The starting design is a nanobody that sits against a largely helical surface of a Brassica LOB domain-containing protein.

Target sequence: MEALGTDTKHGRCCVCMVKNKICTRKCEFAAYFPNEMQGDYEAGTKLFGTPNIIRMMKLAPHEQKHLLASSILKEGAAWIRGGYGVI

Starting nanobody: EVQLVESGGGLVQPGGSLRLSCAASGVTSSNSAMGWFRQAPGKGREFVATHLSEIFDGRTNYADSVKGRFTISRDNAGNSVYLQMNSLRAEDTAVYYCLFRRLLLFTVAEKYDYWGQGTQVTVSS

Predicted complex (target, then binder):
């Protein structure tokens, strides 16, 4: 029961947390947006919006999904958390 | 060659308004973000506002310090961006820089940042 309702080791991935859904082994986003990336994911969602992130991830070829996820997080951090123009 | 030209800066009293403009040439608008950063004397550049292209539904974002007072907009072609600044305060005094950035989401290689020359905004009694 614990494995279905709670992932005590990792919690919900960033996407499931925003959707307030239980994150199962079938979650298509858990590998790309694990809960330890919440800060970077928050910046990414502020920049792109959750619907745009989900659309981009679903459309991307499987072999490019990790690079896309990384790029989304980096762009969010750069714009929203002030990665430009800081020493 | 890409060029960004800012305009609309000036001296204004507290509580006043200014409208900044940034015209980009030599760019395409798809998969892009345009926005504004500012730099006060003796400080680093800080994020002010961003406007994504239509492929991202024209999504906008603001720094907390300017929310409710500043509004970013972008023309239909996506090559010009504007910043309407209302209820200006002394702490808004800075050089405001326009930034254009292509959102190359499938690469970690070189990213292209295009900055304008800056326009001075001074809020003083």
């Amino acid at each position: 029961m614990e494995a279905l309702g709670t992932d005590t080791k990792h919690g919900r991935c960033c996407v499931c947390m925003v959707k307030n859904k239980i994150c199962t082994r079938k979650c298509e986003f858990a590998a790309y947006f694990p809960n330890e990336m919440q800060g970077d994911y928050e910046a990414g969602t502020k920049l792109f919006g959750t619907p745009n992130i989900i659309r981009m991830m679903k459309l991307a070829p499987h072999e490019q999904k990790h690079l896309l996820a990384s790029s989304i997080l980096k762009e969010g951090a750069a714009w929203i958390r002030g990665g430009y123009g800081v020493i | 060659e890409v060029q960004l030209v800012e305009s609309g800066g000036g001296l204004v009293q507290p509580g006043g308004s200014l409208r900044l403009s940034c015209a980009a040439s030599g760019v395409t608008s798809s998969n892009s973000a345009m926005g504004w950063f500012r730099q006060a004397p003796g400080k680093g550049r800080e994020f002010v506002a961003t406007h994504l292209s239509e492929i991202f539904d024209g999504r906008t974002n603001y720094a907390d310090s300017v929310k409710g007072r500043f509004t970013i907009s972008r023309d239909n072609a996506g090559n010009s961006v504007y910043l309407q600044m209302n209820s200006l305060r002394a702490e808004d005094t800075a050089v405001y820089y326009c930034l254009f950035r292509r959102l190359l989401l499938f690469t970690v290689a070189e990213k292209y940042d295009y900055w304008g020359q800056g326009t001075q905004v001074t809020v003083s009694s």

Numbering runs sequentially along each chain, not by an antibody scheme. Every structure and every verdict on binding here is computed, not measured.

The binder's framework residues F37 and F47, with several loop residues, gather around target W79. CDR2 lies along the target's T45 to M56 stretch, while CDR3 follows the helix bearing target L68, S71 and E75. All substitutions are in the binder, and the starting design is our first running best.

## Design 1: CDR2 and CDR3

In CDR2, F56 packs against target F48 and M56, and R59 hydrogen-bonds to the backbone of target T45 to L47. In CDR3, L105 and F106 flank target L68. Do F56G, R59Q, L105I and F106Y together favour predicted binding or disfavour it?

They strongly disfavour it, and no reliable pose emerges. Glycine removes a packing surface and glutamine shortens a hydrogen-bonding arm, but we cannot apportion the loss.

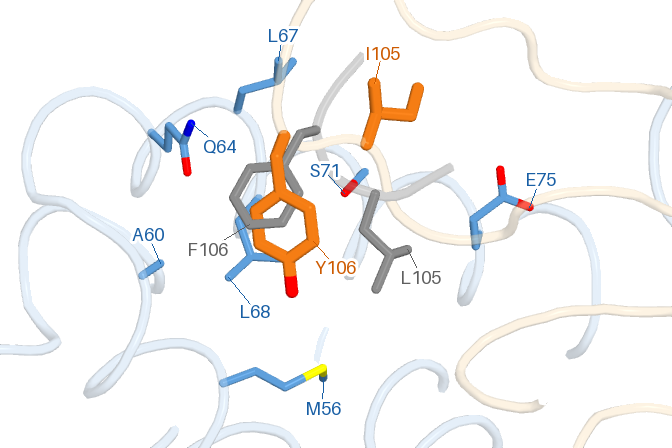
L105I and F106Y near target M56, Q64, L68 and S71, with old side chains gray, new ones orange and target residues blue. In every panel, a dashed line is a polar contact in that particular model; the discussion ignores those that don't recur across predictions.

## Design 2: CDR1 and CDR3

Consider N31R, R101K, F106L and T107G. N31 has no lasting contact, R101 pairs with target E75 and lies on W79, F106 meets target A60, Q64 and L68, and T107 grazes the same helix. Is this variant predicted to bind less well than the running best?

No, better binding is predicted, and all four carry forward. K101 keeps the salt bridge and hydrogen-bonds to target Y84, while L106 covers target Q64, L67 and L68. Binder L104 takes over from L105 against target F48, M56 and L68. The loop may fit better, though no single substitution can claim the credit.

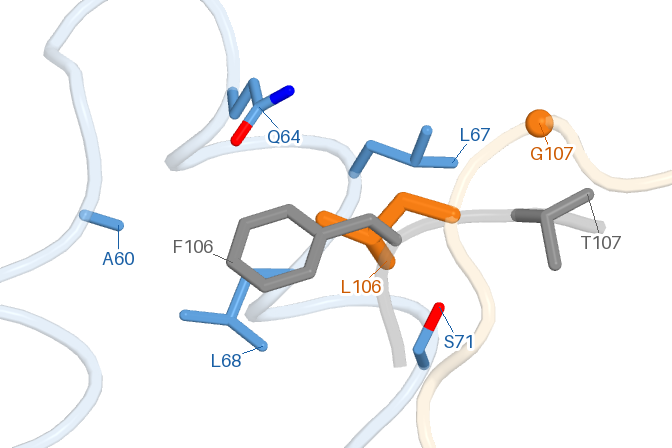
F106L and T107G beside target Q64, L67, L68 and S71.

## Design 3: Three leucines and an arginine

R59 holds the target backbone, L99 touches target W79 and Y84, L103 target F48 and E75, and L106 target Q64, L67 and L68. With R59V, L99I, L103M and L106W, is predicted binding less or more avid?

Far less avid in the prediction, with no dependable pose. Valine's side chain cannot hydrogen-bond, and tryptophan may crowd the helix; either could contribute.

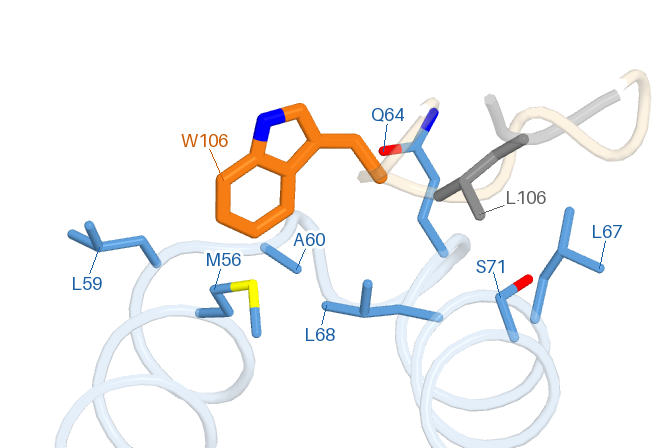
L106W overlaid near target Q64, L67 and L68.

## Design 4: Position 50

T50, in CDR2, rests on target W79. Does T50M help or hinder predicted binding?

Neither, it seems, so threonine stays. Methionine still meets W79, but binder A33 and L99 lose touch with it. The longer side chain probably just displaces its neighbours.

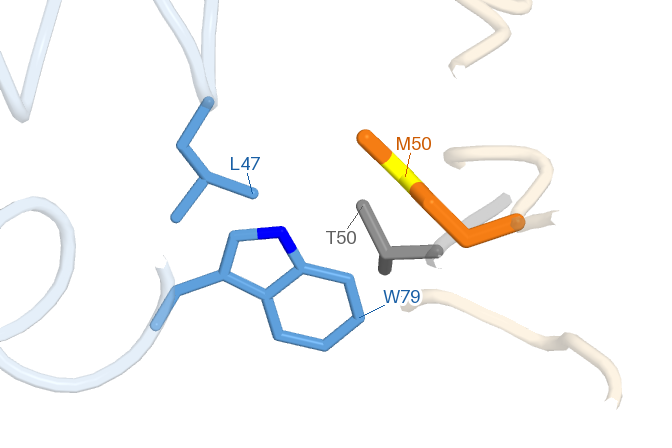
T50M beside target L47 and W79.

## Design 5: Position 113

D113, in CDR3, makes no sustained contact with the target. Would you expect D113S to bind less well than the running best?

No, comparable binding is expected, and it is not adopted here. Serine only brushes target Y84, which suggests that this position is peripheral.

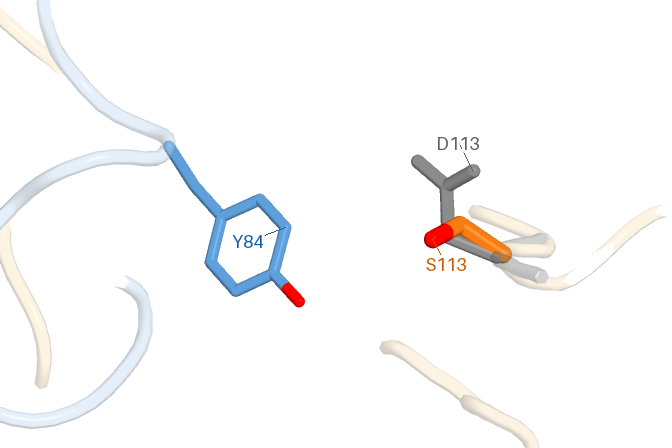
D113S near target Y84.

## Design 6: Position 99

L99, at the base of CDR3, lies against target W79 and Y84. Can you tell whether L99V is predicted to bind less or more avidly?

Less avidly, as modelled. Valine keeps W79 but falls short of Y84. Binder F37 also loses Y84, and K101 loses its bonds to target E75 and Y84. Leucine's extra reach probably supports this whole cluster.

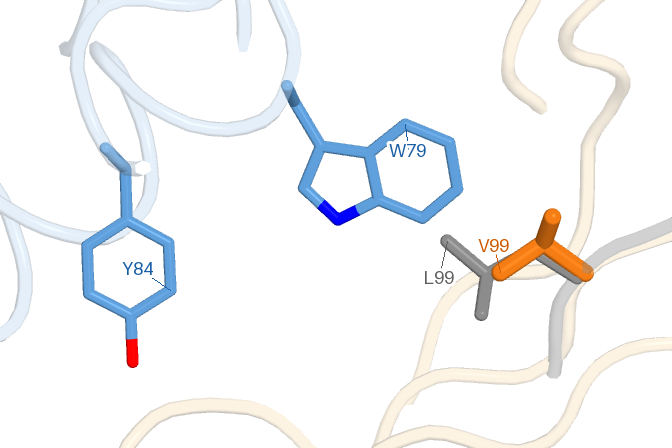
L99V with target W79 and Y84.

## Design 7: Two glycines and CDR2

Take G35F, F56L, R59F and G107L. G35 skims target W79 and G107 target L67, while F56 and R59 sit around target F48. Is predicted binding favoured or disfavoured?

It is heavily disfavoured, and the model finds no convincing pose. Phenylalanine cannot replace arginine's hydrogen bonds, and the glycine sites may lack room for large side chains.

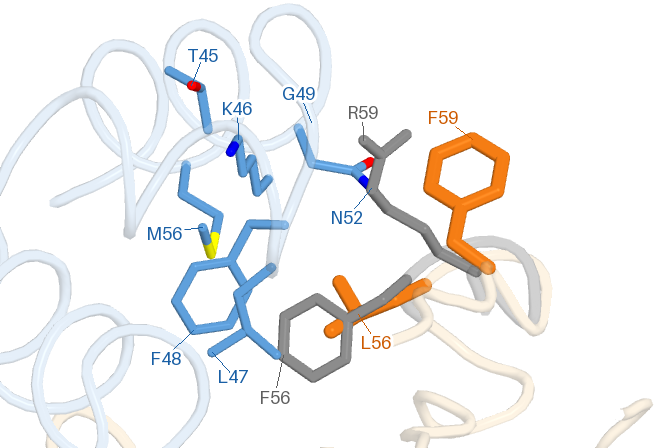
R59F and F56L overlaid near target T45 to G49, N52 and M56.

## Design 8: Both sides of target F48

F56 and R59 touch target F48 from CDR2, L104 covers target F48, M56, L68, S71 and I72, and L99 meets target W79 and Y84. With F56S, R59Q, L99Y and L104V, is the nanobody expected to bind less well than the running best?

Yes, much weaker binding is predicted, without a trustworthy pose. Several contact regions change at once, so the cause remains open.

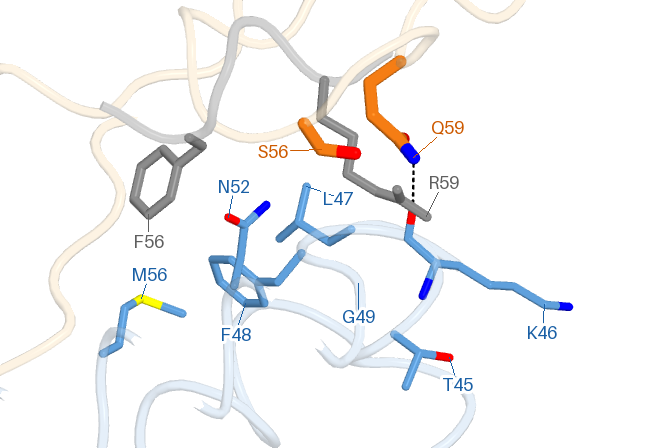
R59Q and F56S near target T45 to G49, N52 and M56.

## Design 9: Polar side chains

Now take L52H, R59N, L104R and G107V. L52 lies on target L47 and F48, R59 bonds to the nearby backbone, L104 fills the patch around target M56, and G107 skims target L67. Is predicted binding less or more avid than for the running best?

Much less avid, as computed, and the pose shifts. H52 hydrogen-bonds to target N52, but N59 makes only glancing contact, and R104 and V107 make none that lasts. Binder F56 leaves target F48 and M56. Asparagine is probably too short for arginine's role, though it is not tested alone.

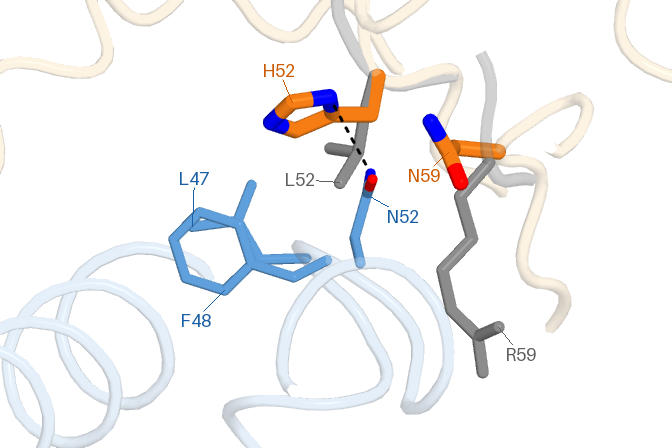
R59N and L52H, superimposed, with target L47, F48 and N52.

## Design 10: Charged positions

I55 grazes target R55, D57 forms a salt bridge with it, K101 bonds to target E75 and Y84, and D113 stands clear. Do I55V, D57N, K101R and D113S favour predicted binding or disfavour it?

They favour it, and this becomes the running best. N57 gives up the salt bridge, while V55 makes a backbone hydrogen bond to target R55. R101 retains lysine's bonds and adds packing on target W79, perhaps thanks to its broad, flat tip. D113S made little difference alone, but none of the other three is isolated.

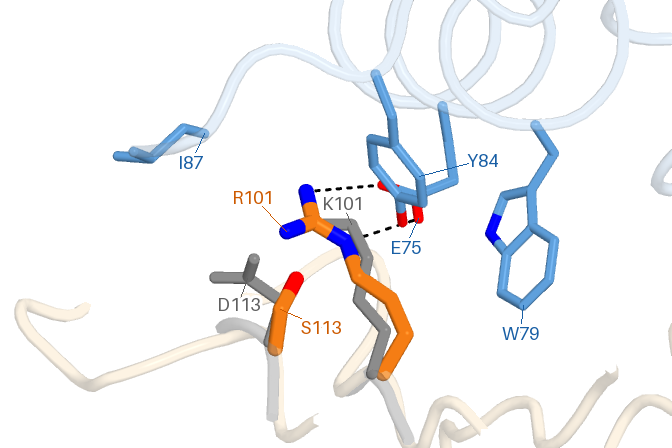
K101R and D113S near target E75, W79, Y84 and I87.

## Design 11: Position 113 again

S113 has no firm hold on the target. Would one expect S113T to weaken binding?

No, the prediction is about level, and serine remains. Threonine reaches target I87, but this contact at the rim apparently adds little.

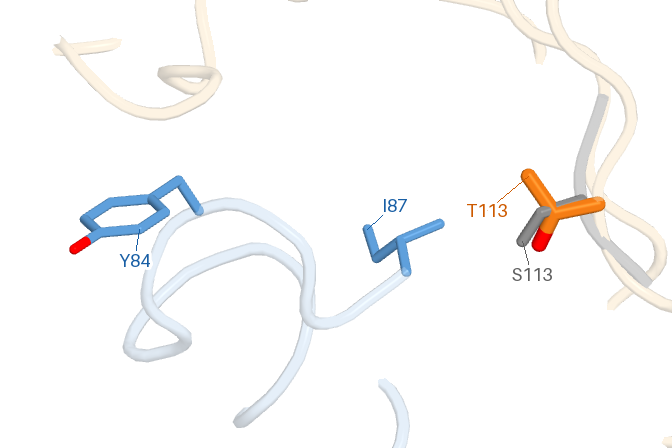
S113T near target Y84 and I87.

## Design 12: Position 104

L104, in CDR3, packs against target F48, M56, L68, S71 and I72. Is the L104D variant predicted to bind less or more avidly?

More avidly, by the prediction, and aspartate carries forward. D104 itself makes no steady contact. Instead, binder L105 returns to target F48, and the framework's F37 and R45 gain target G82 and G85. Perhaps the two leucines compete for one hydrophobic patch, and an aspartate that prefers water leaves it to L105. The earlier valine and arginine came with other substitutions, so they cannot test this idea.

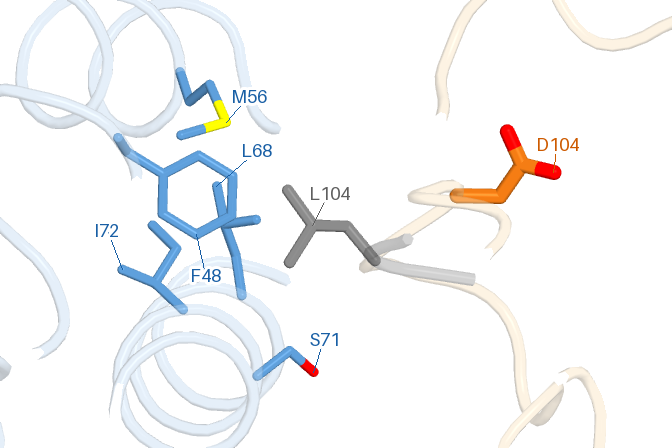
L104D with target F48, M56, L68, S71 and I72.

## Design 13: Position 103

Next door, L103 touches target F48 and E75. Does L103A work for or against predicted binding?

Against it. Alanine loses both contacts, the pose shifts, and the framework's F37 and R45 come away from target G85. Leucine's bulk probably helps seat CDR3 between the target's helices.

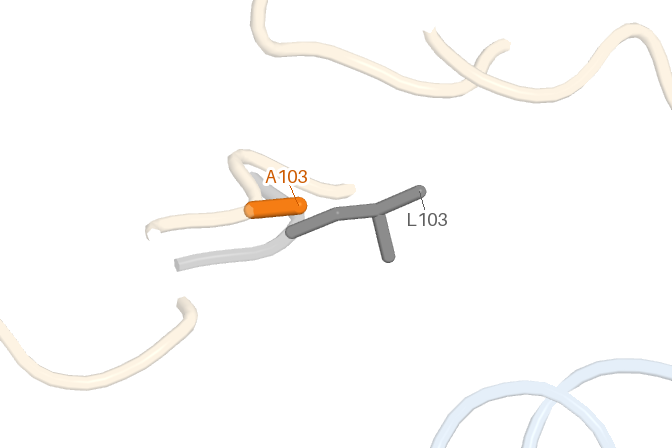
The L103A substitution, with old and new binders superimposed.

## Design 14: Position 106

L106 lies along target Q64, L67 and L68. Would we anticipate poorer predicted binding from L106F, which restores the starting residue?

No, much the same is expected, and leucine is kept. Phenylalanine meets target A60 and L68, while binder L105 loses target M56. Either hydrophobic shape seems to suit this site.

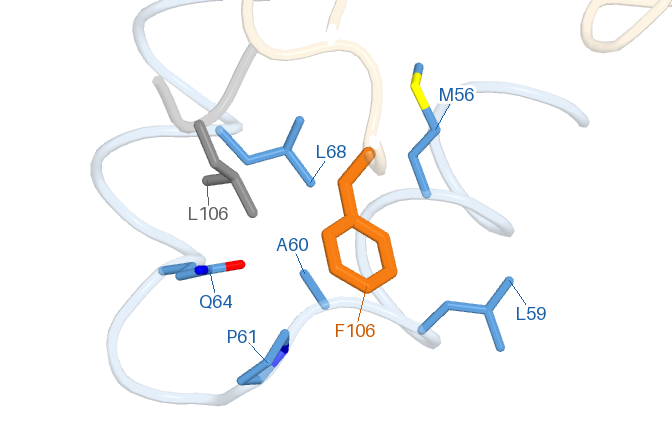
L106F, superimposed, near target A60, Q64 and L68.

## Design 15: Position 56

F56 rests on target F48, N52 and M56, with a backbone hydrogen bond to N52. Does the model have F56I binding less or more avidly than the running best?

About equally, as modelled, so phenylalanine stays. Isoleucine merely brushes target N52 and R55, and several neighbouring contacts lapse. Binder N57 gains a hydrogen bond to the backbone of target F48, which may compensate, though the contacts do not fully explain the tie.

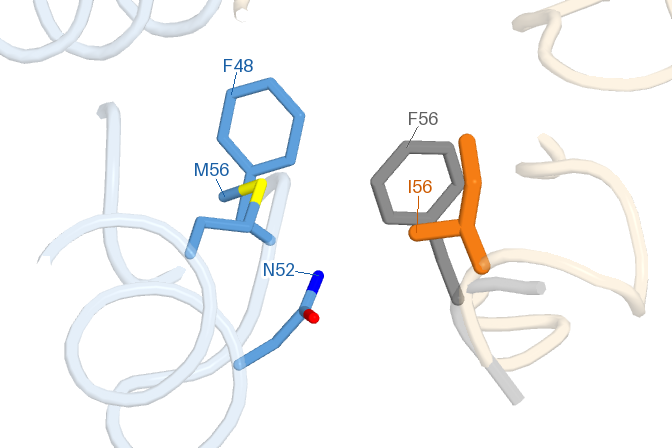
F56I with target F48, N52 and M56.

## Design 16: All three loops

Consider G35E, F56N, L106T and S113N. G35 and S113 lightly touch target W79 and Y84 respectively, F56 lies on target F48 and M56, and L106 on target L67 and L68. Do these substitutions favour or disfavour predicted binding?

They disfavour it sharply, and the binder docks differently. E35 hydrogen-bonds to target W79, N56 skims target T45 to G49, and T106 moves to target M56. Adding polar groups at so many nonpolar contacts plausibly unsettles the original fit.

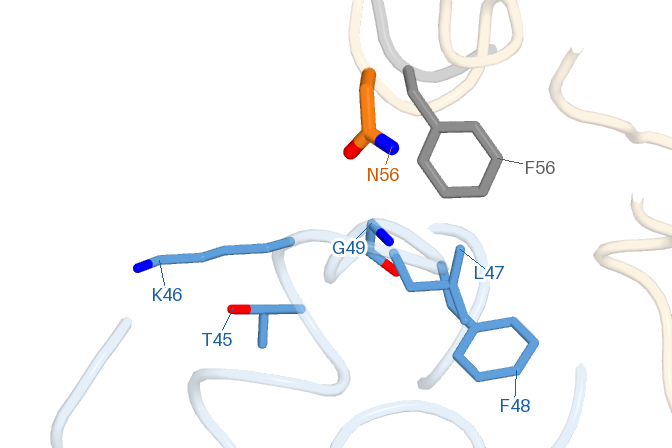
F56N, superimposed, near target T45 to G49.

## What the target wants

The overall best is design 12, carrying N31R, I55V, D57N, L104D, F106L, T107G and D113S. It is predicted to bind far better than the start, with a confidently modelled interface.

Final sequence: EVQLVESGGGLVQPGGSLRLSCAASGVTSSRSAMGWFRQAPGKGREFVATHLSEVFNGRTNYADSVKGRFTISRDNAGNSVYLQMNSLRAEDTAVYYCLFRRLDLLGVAEKYSYWGQGTQVTVSS

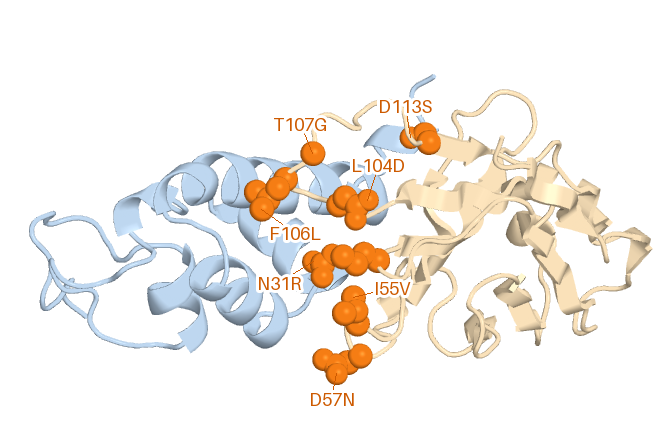
The final complex, with the target pale blue, the binder pale orange and side chains that differ from the start as orange spheres.

The predictions favour hydrophobic cover for target W79 and Y84, supplied by the framework's F37, F47 and W115 and by L99, where valine seems too short. Beside them, binder position 101 suits a positive side chain paired with target E75; arginine also reaches both aromatic rings.

Along the target's F48, M56 and L68 surface, the predictions favour leucines at binder 103 and 105, leucine or phenylalanine at 106, and an aspartate at 104 that stays out of the patch. In CDR2, L52 and F56 pack on target F48, though isoleucine is tolerated at 56. Binder R59 and N61 hydrogen-bond to the backbone around target K46. Every design replacing R59 is predicted to bind far worse, always alongside other substitutions, so keeping it is prudent rather than proven.

The predictions argue against shortening binder L99 or L103 and, more tentatively, against enlarging G35 or changing several contact residues at once. The changes tried at binder 50 and 113 offer little predicted gain by themselves.